User: How does a small helical protein grip a surface where aromatic rings lie among charges of both signs? That is the problem posed by this site on the antirestriction protein ArdR from Gammaproteobacteria.

The target sequence is: MDHVGIAKVWRQRNQEHADSGVVLIWDGEAYGWKNVLRDPQHERPGAIAVDAEGNMFIAEGGNDYDGAKCWVVFQES

The starting minibinder, 80 residues long, is: NEEEEDENLSEEEYYEEFSSLFNLFKIEARRMGIRSPRIIMILLAMFKAELRRLGVRSISRARRMMYRALDAYVAAAAAQ

Reply: It has to cover the rings while finding partners for the polar groups around them. Binder helix 2 lies across the target strands bearing W26, Y31 and W33, and helix 4 meets the target loops bearing H42, R44 and Y65. Nothing here comes from an assay: the structures and all effects on binding are a model's predictions.

User: The first trial is D6→E. What does a longer acid do there?

Reply: Binder D6, in helix 1, hydrogen-bonds to target H42. The substitution leaves predicted binding about the same, so the start remains the working design. E6 has no lasting contact with the target, which suggests that the hydrogen bond is worth little.

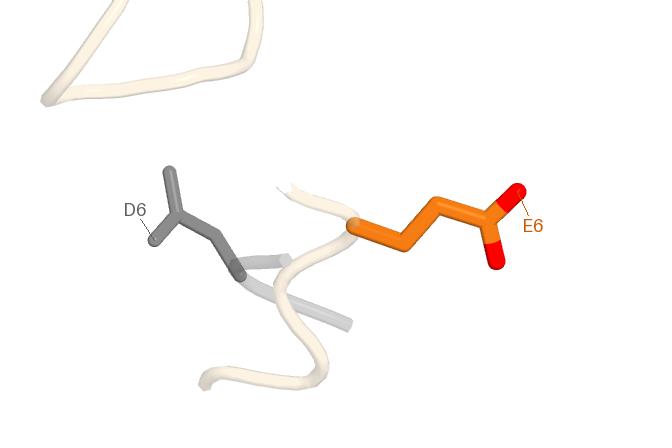
D6→E, with the old side chain in gray laid onto the new pose and the new one in orange; target residues, blue in close-ups, are too distant to be drawn. Throughout, dashed lines are the polar contacts of just the one model drawn; only those that persist from model to model count as bonds in the text.

User: What about reversing a charge with E17→K?

Reply: E17, in binder helix 2, forms salt bridges with target K34 and R38 and a hydrogen bond with H42, though the target acids D39 and E43 are also close. The variant is a far poorer predicted binder. It cannot be placed reliably on the target, so its contacts are unknown. Lysine probably turns the attraction to two basic residues into repulsion.

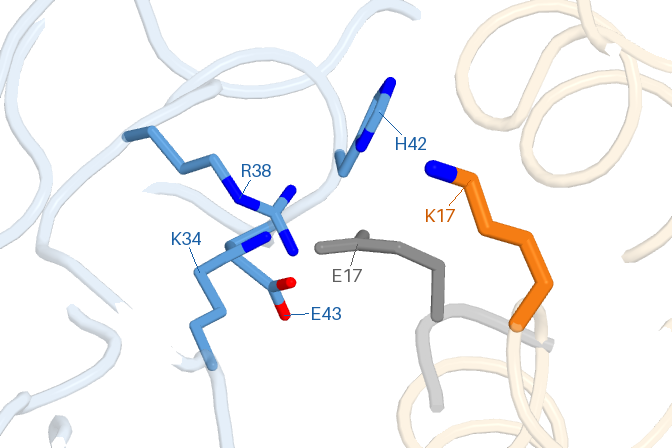
E17→K laid onto the earlier design's pose, with target K34, R38, H42 and E43.

User: How does L9→R fare?

Reply: L9 sits in a binder loop and only grazes target R38, D39 and H42. The calculation strongly disfavors the substitution. R9 gains a salt bridge with target D39 but brings its charge close to R38, while binder E13 loses its packing on target N35 and binder E17 its hydrogen bond to target H42. The new ion pair apparently cannot pay for disturbing its neighbors.

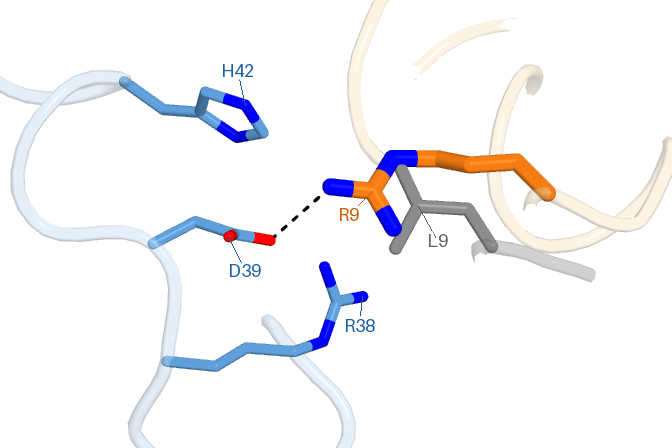
L9→R with target R38, D39 and H42.

User: And R63→E, in helix 4?

Reply: Binder R63 rests against target H42 and R44 and hydrogen-bonds to the backbone of D64. Glutamate makes a much poorer predicted binder, with no trustworthy placement. A shorter side chain that cannot donate a hydrogen bond presumably fits badly between these loops, which carry acids of their own.

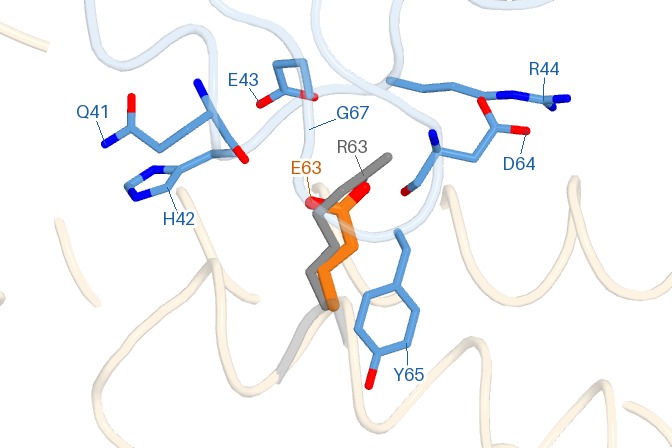
R63→E laid onto the earlier design's pose, with target H42, E43, R44, D64 and Y65.

User: What happens when E28→D shortens an acid in helix 2?

Reply: Binder E28 hydrogen-bonds to target W26 and forms a salt bridge with R44. The calculation favors the substitution, and it enters the working design. D28 keeps the salt bridge without the hydrogen bond, and binder R63 gains contact with target Y65. The interface may settle differently, but the contacts do not clearly explain the gain.

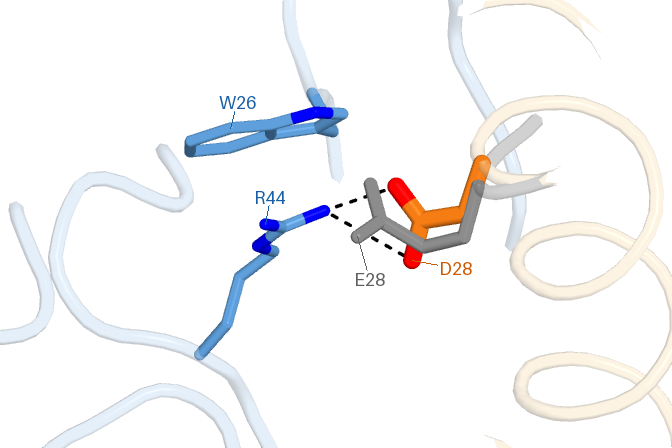
E28→D with target W26 and R44.

User: On that background, what does S20→N do?

Reply: S20, in binder helix 2, touches target Y31 and hydrogen-bonds to the backbone of W33. The calculation has no real preference, so serine stays. N20 keeps both contacts and reaches target G32. Elsewhere, binder R63 trades target Y65 for H42 and G67, and binder E16 loses its hydrogen bond to target H17, so gains and losses may cancel.

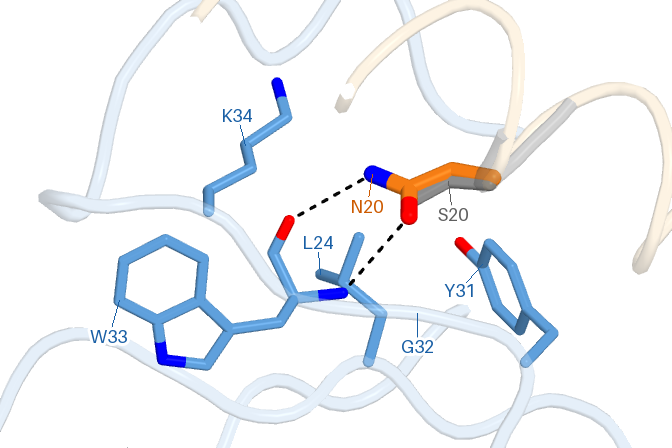
S20→N with target L24, Y31, G32, W33 and K34.

User: Suppose S20→N comes together with L24→F.

Reply: Binder L24 lies a helical turn from S20, against target W26, Y31 and R44, while the serine meets target Y31 and W33. The pair gives a better predicted binder, and both substitutions are carried forward. N20 holds the backbone bond to W33 and contacts Y31, G32 and the target's own L24. F24 has the same partners as the leucine it replaces, and its broad ring plausibly fills that aromatic patch more fully. Since N20 alone changes little, phenylalanine seems to make the difference, although it may need N20 beside it.

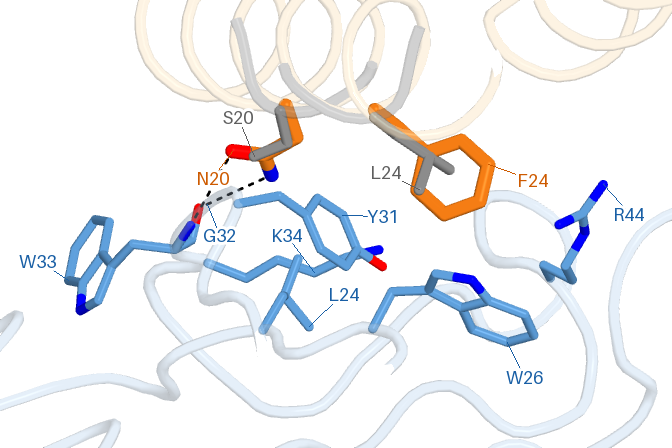
S20→N and L24→F with target L24, W26, Y31, G32, W33 and R44.

User: What does D28→E, restoring the starting residue, do now?

Reply: Binder D28 has just its salt bridge with target R44. Here glutamate is favored by the calculation, and it joins the working design. E28 keeps the bridge and recovers the hydrogen bond to target W26, while binder R63 shifts to bond with the backbone of target H42 and lie against E43 and R44. Because the opposite substitution is favored earlier, neither acid is inherently superior. The preferred length seems to depend on the residues at binder positions 20 and 24.

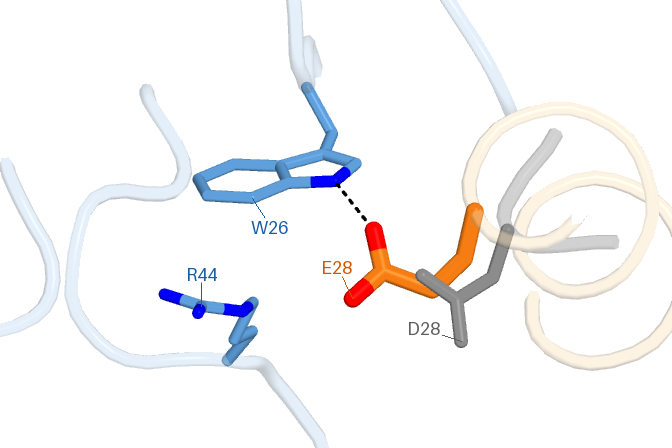
D28→E with target W26 and R44.

User: How about R64→L?

Reply: R64, in binder helix 4, lies against target Y65 and pairs with D66. Leucine yields a poorer predicted binder and is set aside. It still touches Y65 but cannot form the salt bridge. Binder E28 also loses its bond to target W26, and binder R31 its contacts with target W26 and D27, so the cost may reach beyond the missing charge.

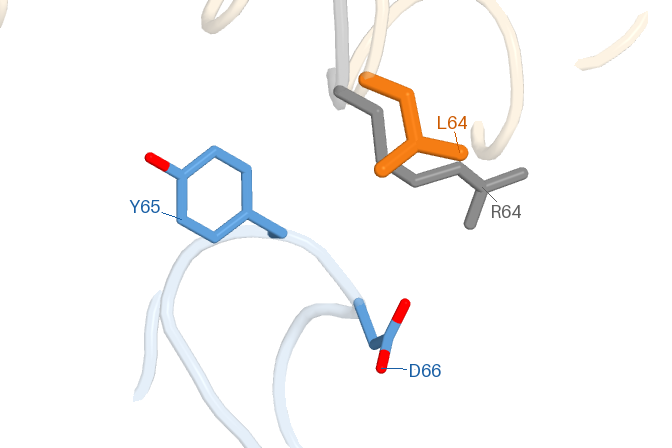
R64→L with target Y65 and D66.

User: What comes of combining R30→K and S60→L?

Reply: Binder R30, in helix 2, forms a salt bridge with target E29, and binder S60, in helix 4, just brushes target Q41 and H42. Predicted binding hardly moves, and neither substitution is kept. K30 preserves the bridge, and L60 reaches target D66. Both may be tolerated, though opposing effects could hide in a joint trial.

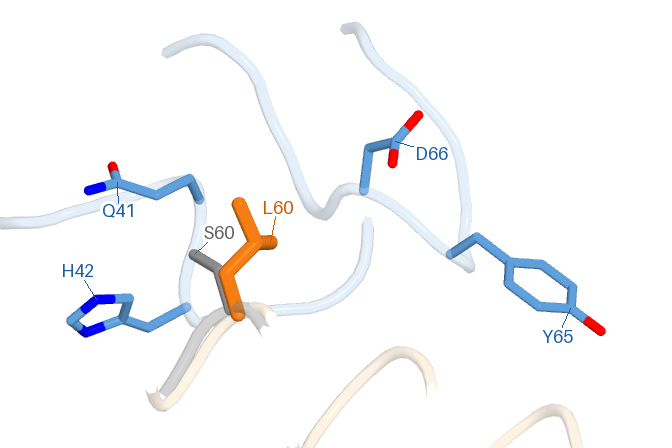
S60→L with target Q41, H42, Y65 and D66.

User: And Y67→K?

Reply: Y67, in binder helix 4, hydrogen-bonds to target R44 and sits against D64 and Y65. The two versions come out about level in the calculation, so tyrosine remains. K67 still touches D64 and Y65 and adds a salt bridge with D64, but the bond to R44 goes. Binder E28 also loses its bridge to target R44, and binder R63 its contact with Y65. It looks like an even exchange.

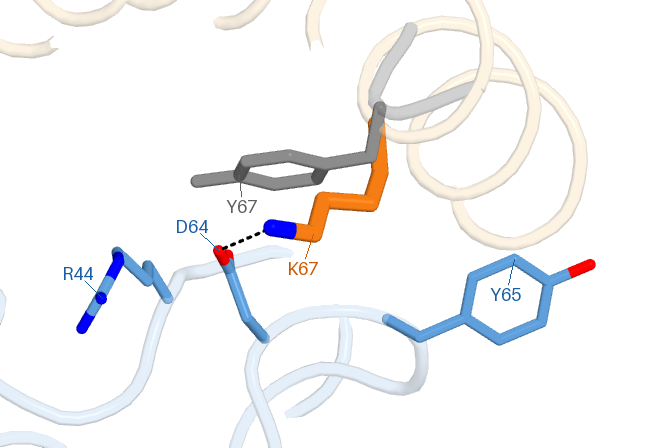
Y67→K with target R44, D64 and Y65.

User: What if R31→P is paired with R63→E?

Reply: R31, in binder helix 2, leans on target W26 and D27, near the like charge of R44. Binder R63 now bonds to the backbones of target H42 and D64 and contacts E43, R44 and Y65. This variant is heavily disfavored by the calculation. P31 has no stable contact and E63 only skims the target, while binder I27, R64 and Y67 lose interactions too. Proline may distort the helix, but its share is unclear, since R63→E alone is already very damaging in the starting design.

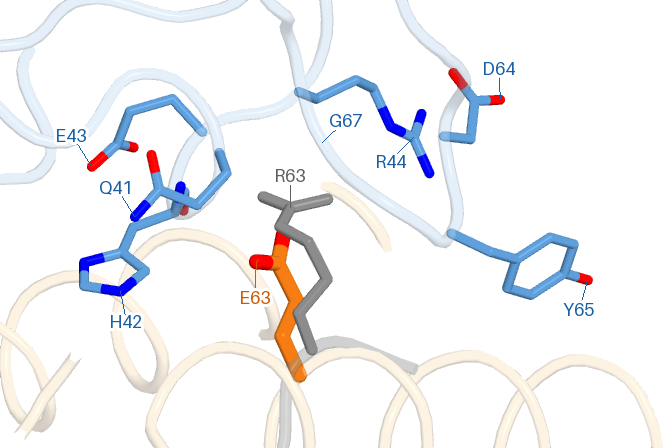
R63→E with target H42, E43, R44, D64 and Y65.

User: Back in the binder loop, what does L9→H do?

Reply: The leucine is only marginally in touch with target R38, D39 and H42. Histidine is neither favored nor disfavored, and L9 stays. H9 hydrogen-bonds to target D39. Being smaller than arginine and mostly uncharged, it probably sits near target R38 without the same repulsion.

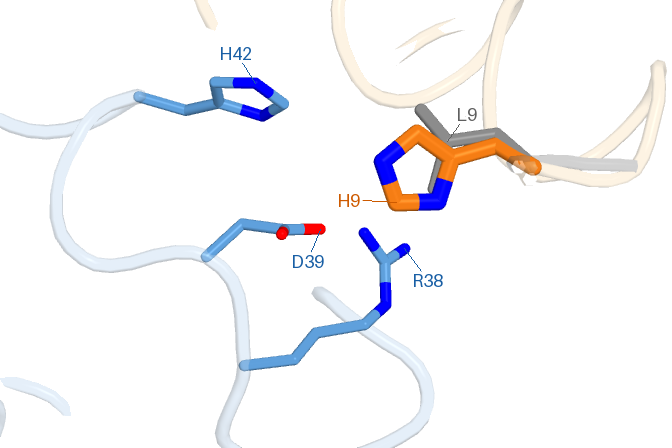
L9→H with target R38, D39 and H42.

User: What about a nonpolar side chain in helix 1, with D6→L?

Reply: In the working design, D6 both touches and hydrogen-bonds to target H42. The variant is about as good a predicted binder and is not adopted. L6 finds no steady partner, again suggesting that this contact is dispensable.

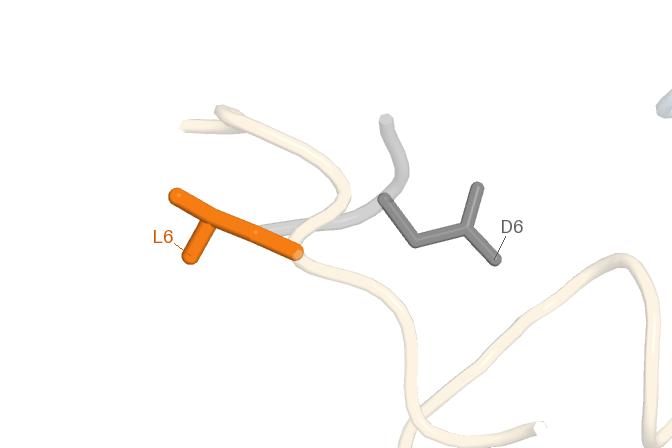
D6→L, with the old binder laid onto the new pose and no target residue near enough to be drawn.

User: How does I27→S turn out?

Reply: I27, in binder helix 2, nestles against target W26, E29 and Y31. The calculation disfavors serine, so isoleucine is retained. S27 scarcely reaches W26 and E29, and hydrogen bonds from binder E28 to target W26 and from binder R63 to the target H42 backbone disappear. A small polar group likely leaves the rings less covered and the nearby contacts less supported.

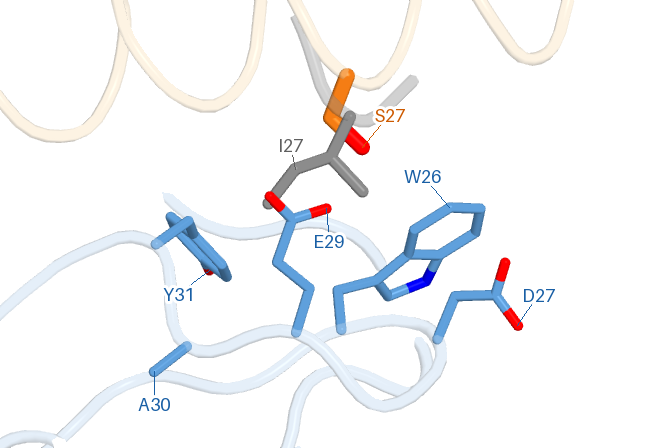
I27→S with target W26, D27, E29, A30 and Y31.

User: And D6→H?

Reply: This replaces the binder aspartate that bonds to target H42 with a ring. Predicted binding is essentially unchanged, and the working design stands. H6 makes no persistent contact, and although binder E16 regains its hydrogen bond to target H17, that brings no evident benefit.

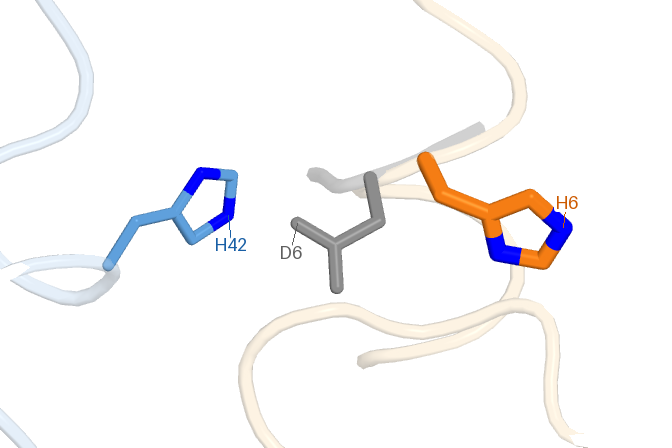
D6→H with target H42.

User: What does D6→E do with N20 and F24 in place?

Reply: Binder D6 again starts out against target H42, and the calculation rates the variant about the same, so aspartate stays. E6 holds on to nothing in the target. With glutamate, leucine and histidine all tolerated, this position appears peripheral.

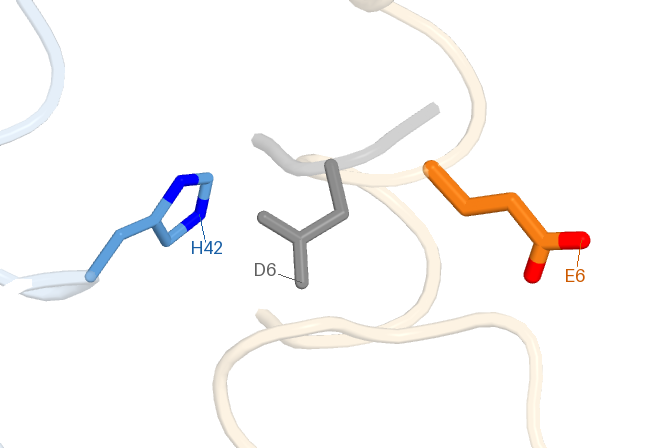
D6→E with target H42.

User: Which design ranks highest overall?

Reply: It is the one carrying S20→N and L24→F, with position 28 back at glutamate. It is a far better predicted binder than the start, and its interface is modelled with confidence.

Its sequence is: NEEEEDENLSEEEYYEEFSNLFNFFKIEARRMGIRSPRIIMILLAMFKAELRRLGVRSISRARRMMYRALDAYVAAAAAQ

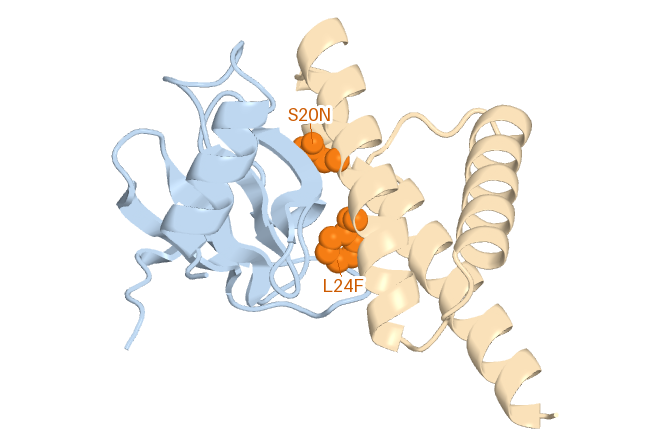
The whole final complex, with the target in pale blue, the binder in pale orange and the side chains that differ from the start as orange spheres.

User: So what does this target want from a binder?

Reply: The predictions favor nonpolar bulk from helix 2 over target W26 and Y31, supplied by binder F24 and I27, with N20 alongside bonding to the backbone of target W33. Around that patch they favor matched charges. Binder position 17 wants an acid facing target K34 and R38, and an acid at 28 pairs with target R44, its best length depending on its neighbors. On helix 4, arginine suits position 63, where it bonds to the backbone of two target loops, and position 64, where it meets target Y65 and D66.

Binder position 6 accepts varied side chains, and the substitutions tried at 30, 60 and 67 make little predicted difference. The changes to avoid, by these predictions, are reversing the charge at 17 or 63, putting arginine at 9 beside target R38, shrinking 27 to serine and replacing the arginine at 64 with leucine.